# Antibody Fv variants against a YgiT-type zinc finger protein

The target was a YgiT-type zinc finger domain-containing protein from Eubacteriales, possibly a single domain of it.

Target sequence (residues cited without a prefix): MKIIKCLFCSKPTTLHNINVQKKIKGKVITLTGAPVYYCQPCNETFQAKETQEVFRYISDRGLDEKLILFNYDDMSKKLY

Starting Fv (heavy chain H: and light chain L:, each numbered sequentially): VH: EVQLVESGGGLVQPGGSLRLSCAASGFTISSYVMSWVRQAPGKGLEWVSLILAATGRTYYADSVKGRFTISRDNSKNTLYLQMNSLRAEDTAVYYCARLDKEGTTVFFLVWGQGTLVTVSS VL: DIQMTQSPSSLSASVGDRVTITCQASQDIDKHLNWYQQKPGKAPKLLIYDATTLETGVPSRFSGSGSGTDFTFTISSLQPEDIATYYCQQLRNGRLTFGQGTKVEIK

Here is the predicted structure of the unmutated complex.
Amino acid sequence: MKIIKCLFCSKPTTLHNINVQKKIKGKVITLTGAPVYYCQPCNETFQAKETQEVFRYISDRGLDEKLILFNYDDMSKKLY
Amino acid sequence: EVQLVESGGGLVQPGGSLRLSCAASGFTISSYVMSWVRQAPGKGLEWVSLILAATGRTYYADSVKGRFTISRDNSKNTLYLQMNSLRAEDTAVYYCARLDKEGTTVFFLVWGQGTLVTVSS
Amino acid sequence: DIQMTQSPSSLSASVGDRVTITCQASQDIDKHLNWYQQKPGKAPKLLIYDATTLETGVPSRFSGSGSGTDFTFTISSLQPEDIATYYCQQLRNGRLTFGQGTKVEIK
């Protein structure tokens, strides 16, 4: 597992799978179980690259026009 | 519409004090890392300070540490920069900026128009 | 502190020319480098983040490459509206630094 450091404090982050929201075309889209890196000292989260790729896939394919709730594992299977 | 509007710039003597304000609209200031960036006339960009969203932890450039204080008032959705012990080299346009996150990186996405601070006798 | 050195400090080129700007970090910054455009009298505008990723709405003639300490910004075909000063920027350990800037003019 690759260690991702916080950009603000440079301490190691921990990987969590949480619900992540992103506004796409004025709508709030929820992605459940998405990987994020958490910095406890700063209480800041950074989305994993894979989370960004899934949101990009949702937007590029227009899936956000039909649904507002997606599961990360379901979507990531379509990417890989 | 997302917008940042700075105010409070002006002429001040060396050793003086000035407080800059940055009113935010279209978003909640406490949900983002906020920053001040300055630019001396005819010069490049220089980062001044930032304040973290959740913790309110602050960071400062060495050139202003101990003299400047970044703060926010969440009830007014406003960012502040208190500048004390001003020097001629603090003369600059001061920008308020919002840092956005994309993946594991951050960048300045939203900027205000800037406010000019002139420190001169 | 990490210093960012841009080259050149200024350049003049014709419309349609390929323009290349470099940025060198004093320490390894991985891909944590952003590029901004600033036109006279305006606030900076983000063009590229994470060394290579174009921000939404940025024309495809802009590109970035590099990692570690050596980074390149390219305008594939210079346009009149690209007259501006360009800055690289890094953030590490809560501290930000900008390059000195590169002023791009039309010959």

All structures and binding effects described here were computed, and none was checked by experiment.

## CDR-H2, CDR-H3 and CDR-L3

The first variant combined H:T55N in CDR-H2 with H:T104R in CDR-H3. H:T55 had rested against C42, and H:T104 against Y37. Predicted affinity was about the same, so the starting design remained the current lead. H:N55 kept the C42 contact and hydrogen-bonded to the backbone of P41 and C42, while H:R104 lay against I4 and Y37. The extra contacts brought no net benefit, perhaps because polar groups must give up water to make them.

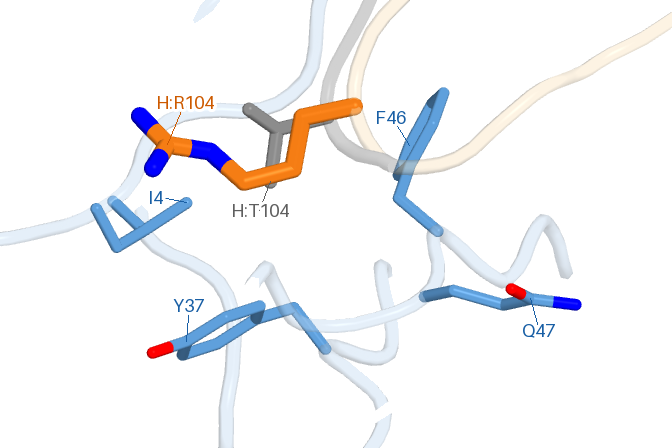
H:T104R is shown near I4, Y37, F46 and Q47, with the old side chain in gray, the new one in orange and target residues in blue. Only one of the repeated predictions is pictured each time, with dashes for its possible hydrogen bonds; the description keeps to bonds found in a majority of the models.

L:G94R replaced a CDR-L3 glycine whose backbone hydrogen-bonded to the backbone of L7 and F8. The variant was predicted to bind more weakly and was dropped. It could not be placed reliably on the target, so its contacts were unknown. Glycine allows close approach and unusual backbone angles, and this pairing of backbones may have needed both.

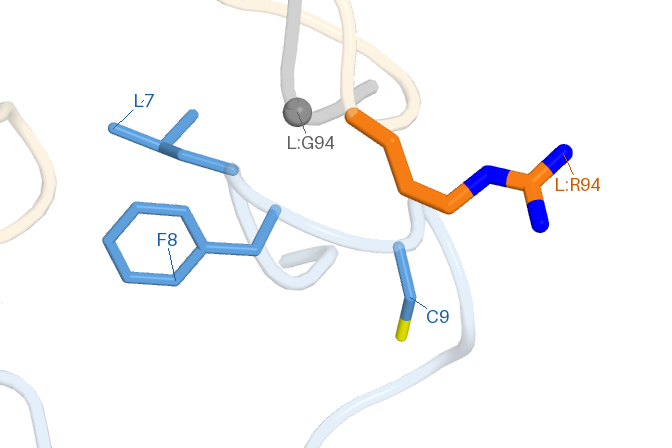
L:G94R is shown beside L7, F8 and C9.

Nearby, L:R92W changed a residue that only grazed L7. Predicted affinity held steady, and the mutation was not kept. The tryptophan lay against K5 and L7, but H:T104 lost its contact with Y37. The gain in one place may have been offset in the other.

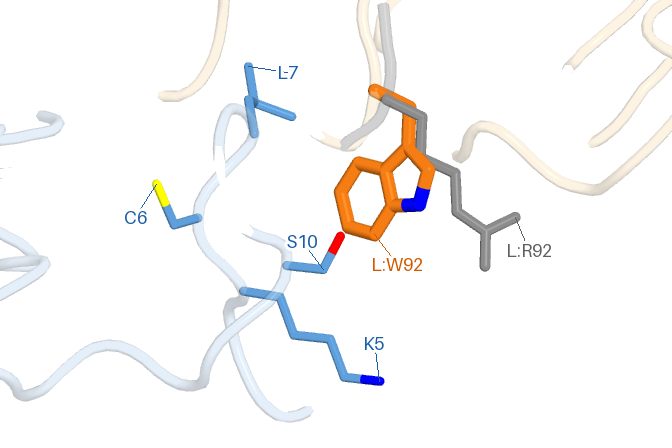
L:R92W is shown with K5, C6, L7 and S10.

H:A53P in CDR-H2 was paired with H:F107L in CDR-H3. The backbone of H:A53 had hydrogen-bonded to E44, whereas H:F107 had no consistent contact with the target. This variant was predicted to bind more tightly and became the current lead, carrying both mutations forward. Proline, which has no backbone NH to donate, rested against E44 in place of the hydrogen bond, and H:L107 still made no lasting contact. Either mutation might have helped shape its loop, but their contributions could not be separated here.

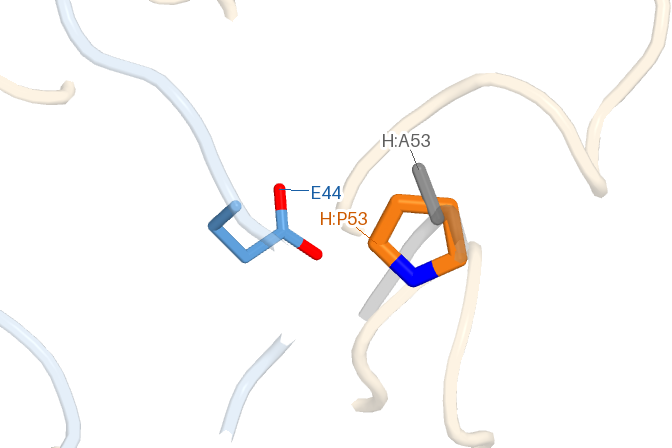
H:A53P is shown next to E44.

Another pair joined H:T104N with L:G94L. In the current lead, H:T104 brushed L7, F46 and Q47, and L:G94 paired with the backbone of L7 and F8. Predicted affinity decreased, and neither mutation was retained. H:N104 met F46, while L:L94 touched F8 without the glycine's hydrogen bonds. L:N93 also lost its backbone bond to L7, and both H:Y59 and L:L91 lost their packing against F8. Together with L:G94R, this suggested that a large side chain at L:94 disturbed the fit around the target loop, although H:T104N may have contributed.

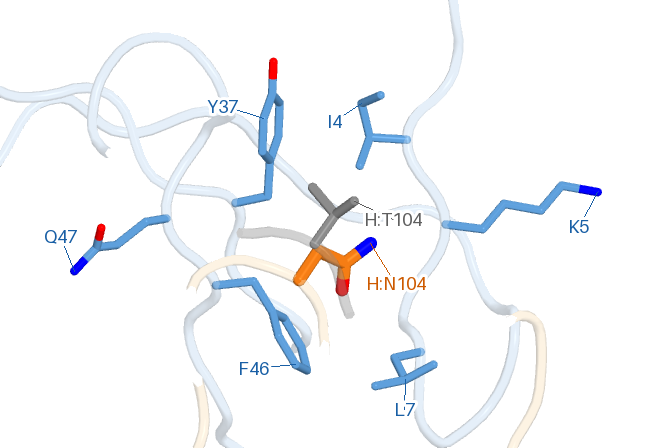
H:T104N is shown among I4, L7, Y37, F46 and Q47.

## CDR-L2, CDR-H2 and CDR-L1

L:E55H altered a CDR-L2 residue that had no regular contact with the target. Predicted affinity was essentially unchanged, and the current lead stood. The histidine made no lasting contact either, so the position was probably too distant for the loss of its charge to matter.

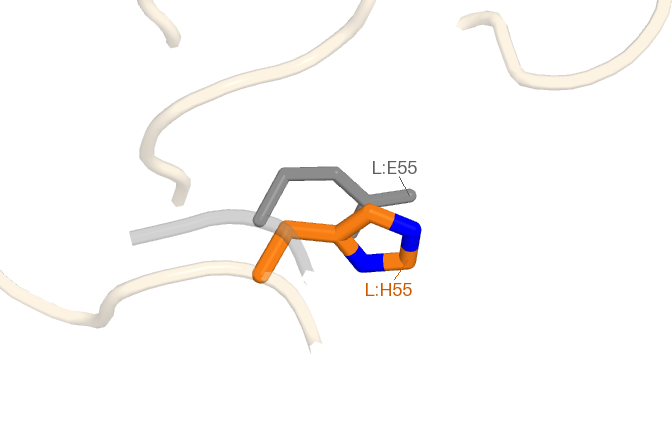
L:E55H is shown with no target residue close enough to draw.

In CDR-H2, H:L52D replaced a leucine that lay against F8 and C42. The variant was predicted to bind much more weakly and was set aside. No dependable bound arrangement emerged for it. The likely cause was the exchange of a hydrophobic side chain for a carboxylate, which is costly to bury beside a phenyl ring and could also have been repelled by nearby E44.

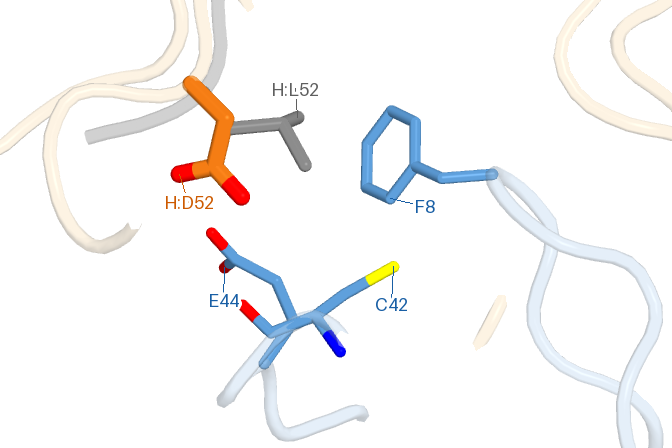
H:L52D is overlaid on the earlier design's pose, with F8, C42 and E44.

L:K31T changed a CDR-L1 lysine that did not consistently reach the target. Predicted affinity increased, and this variant took over as the current lead. The threonine hydrogen-bonded to K49, while a bond from H:R57 to the backbone of P41 disappeared. Removing a positive charge near K49 plausibly relieved repulsion. That may have mattered more than the new hydrogen bond, since the contact was only faint in later models of the current lead.

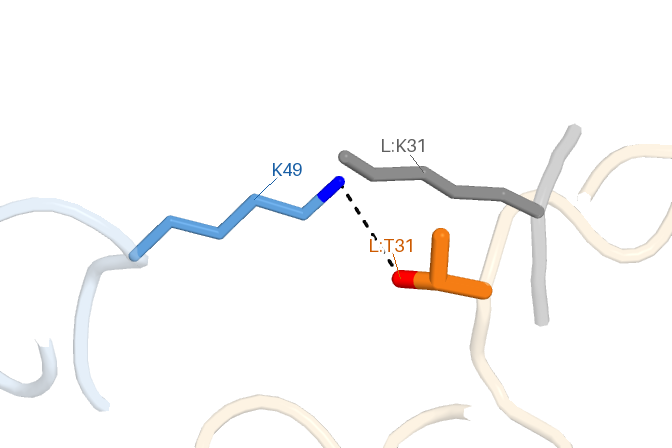
L:K31T is shown next to K49.

L:T53Y, in CDR-L2, replaced a threonine with no sustained target contact. The resulting design was predicted to bind more tightly, so it became the current lead. The tyrosine lay against Q52 and R56 on a target helix. Its ring probably spanned a gap that threonine could not, and a flat aromatic face suits the planar amide and guanidinium groups of these residues.

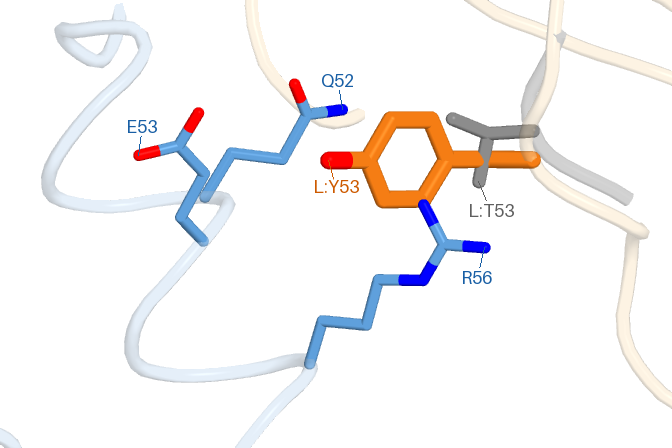
L:T53Y is shown with Q52, E53 and R56.

## Around the L7–F8 loop and the K49–R56 helix

L:N93P changed a CDR-L3 residue that hydrogen-bonded to S10 and paired its backbone with that of L7. Predicted affinity fell, and the asparagine was kept. Proline touched L7 and S10 but made neither hydrogen bond. H:R57 gained a contact with P41, while H:Y59 lost its bond to the F8 backbone and L:L91 lost its contact with F8. Lacking both a backbone NH and a polar side chain, proline probably could not sustain the network holding this target loop.

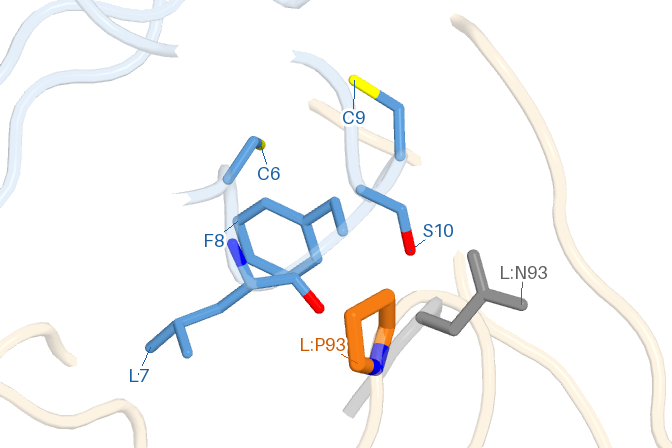
L:N93P is shown along the target segment from C6 to S10.

The framework mutation L:Y49W replaced a tyrosine in light contact with K22 and Q52. This variant was predicted to bind more weakly and was not carried forward. The tryptophan pressed against Q52, and L:D50 exchanged its hydrogen bond to Q52 for a salt bridge with K49. K49 also gained a hydrogen bond from L:T31 but lost its salt bridge with L:D30, and the packing of H:K101 shifted from T45 to F46. The larger ring may have forced a less favorable polar arrangement, though these mixed changes did not clearly explain the result.

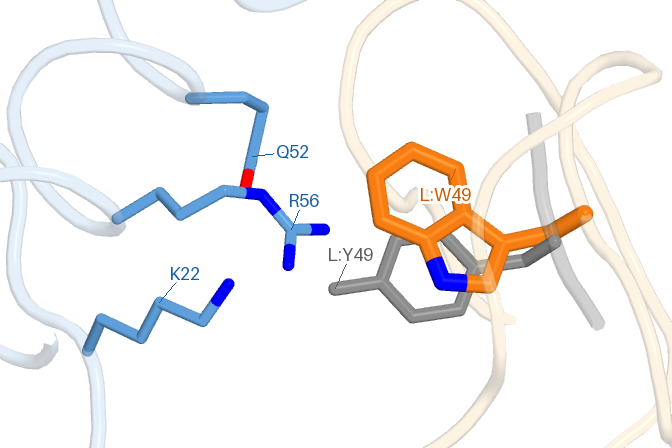
L:Y49W is shown with K22, Q52 and R56.

H:G103L put a side chain on a CDR-H3 glycine that skimmed Q47 and Q52. Predicted affinity decreased sharply, leaving the current lead in place. The leucine lay against I4 and Y37, away from the glycine's partners. H:V33 lost contact with F8, H:T104 lost K49, and H:K101 moved from T45 to F46, while L:D50 gained a salt bridge with K49. There was probably no room for leucine in the original arrangement, so the loop had to sit differently.

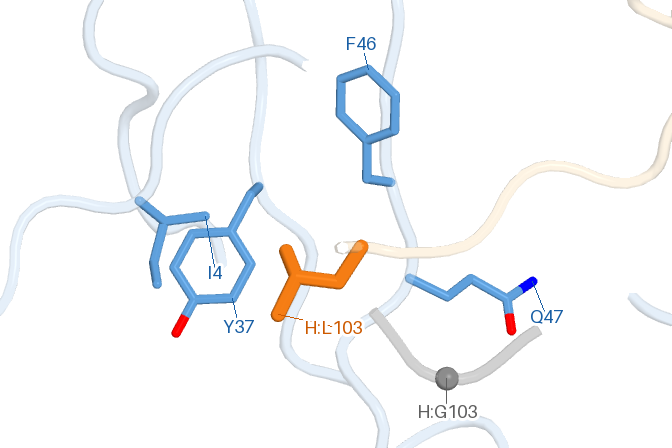
H:G103L is shown near I4, Y37, F46 and Q47, with the old binder overlaid on the new pose.

L:T31W was combined with L:L91Y. L:T31 had been in faint contact with K49, and L:L91 in CDR-L3 had nestled against L7 and F8. The pair was predicted to bind far more weakly and was discarded. L:W31 merely grazed K2, and L:Y91 kept L7 but lost F8. The bond from H:Y59 to the F8 backbone and the contact of H:T104 with K49 also went, and H:K101 again shifted from T45 to F46. Added bulk may have unseated the target, but neither mutation could be blamed individually.

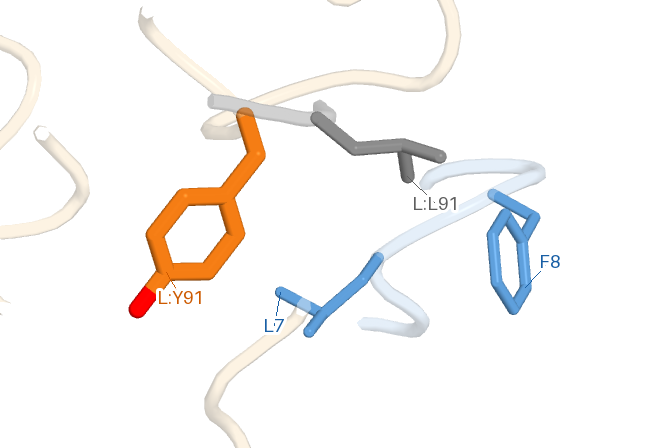
L:L91Y is shown beside L7 and F8.

## The heavy chain near C42 and E44

H:P53A restored the original alanine where proline had rested against E44. Predicted affinity hardly moved, and the current lead kept its proline. The alanine made only slight contact with E44. H:K101 gained F46, while H:Y59 lost its packing against F8 and L:D30 lost a salt bridge with K2. Proline thus seemed dispensable in this background, hinting that H:F107L mattered in the earlier pair, although that mutation was never tried alone.

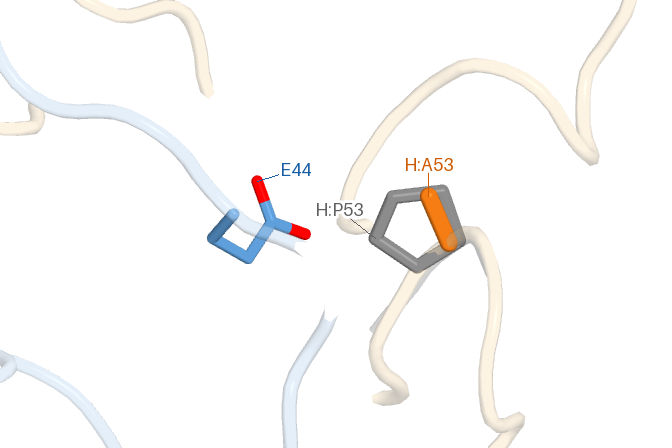
H:P53A is shown next to E44.

H:L52D was also tried together with H:G103S. The leucine had lain against F8 and C42, and the glycine had lightly touched Q47 and Q52. Predicted affinity decreased greatly, and both mutations were rejected. The variant could not be positioned on the target with any certainty. Because H:L52D alone had caused a large predicted loss, it was a sufficient explanation, and the effect of serine at H:103 remained unknown.

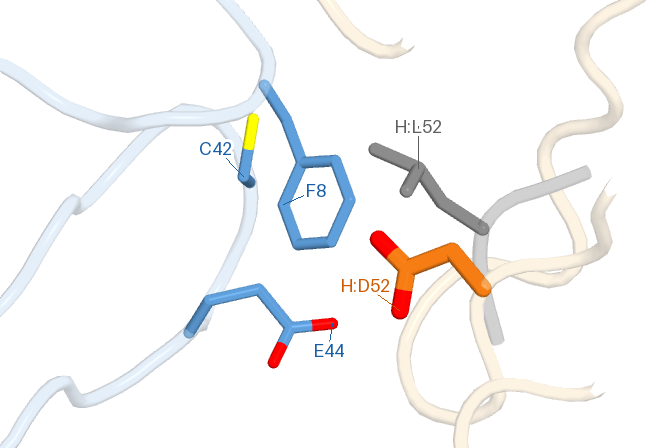
H:L52D from this pair is shown with F8, C42 and E44.

## The complex as a whole

The best design carried H:A53P, H:F107L, L:K31T and L:T53Y. It was predicted to bind much more tightly than the starting Fv, with moderate confidence in the modeled interface.

Final Fv: VH: EVQLVESGGGLVQPGGSLRLSCAASGFTISSYVMSWVRQAPGKGLEWVSLILPATGRTYYADSVKGRFTISRDNSKNTLYLQMNSLRAEDTAVYYCARLDKEGTTVLFLVWGQGTLVTVSS VL: DIQMTQSPSSLSASVGDRVTITCQASQDIDTHLNWYQQKPGKAPKLLIYDATYLETGVPSRFSGSGSGTDFTFTISSLQPEDIATYYCQQLRNGRLTFGQGTKVEIK

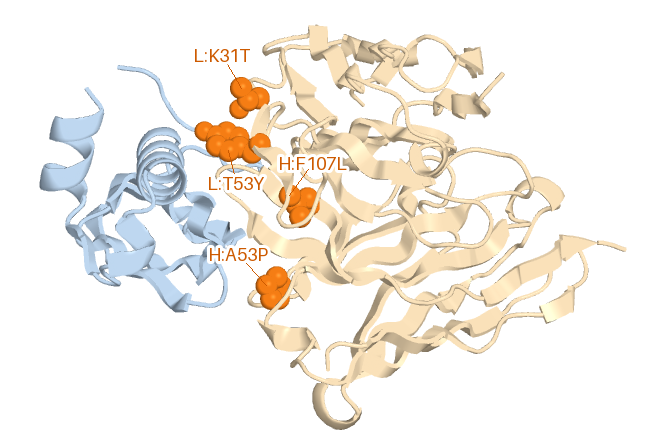
The final complex is shown with the target in pale blue, the binder in pale orange and side chains that differ from the start as orange spheres.

The predictions favored a close, largely hydrophobic fit around L7 and F8. H:V33, H:L50, H:L52, H:Y59, H:V106 and L:L91 surrounded F8, with L:H32 and L:L91 against L7. Hydrogen bonds from H:Y59, L:N93 and L:G94 held the backbone of the same loop. This region appeared to need a nonpolar side chain at H:52, hydrogen bonding at L:93 and glycine at L:94.

Elsewhere, the models favored complementary charge and well-placed polar groups. H:K101 paired with E44, L:D30 with K2 and K49, and L:D50 with Q52. A small, uncharged residue suited L:31, and an aromatic ring at L:53 suited the helix face at Q52 and R56. The predictions argued against aspartate at H:52, proline at L:93, large side chains at L:94 or H:103, tryptophan at L:49, and enlarging L:31 and L:91 together. Added bulk raised predicted affinity only at L:53, where it reached new target surface and left the core contacts intact.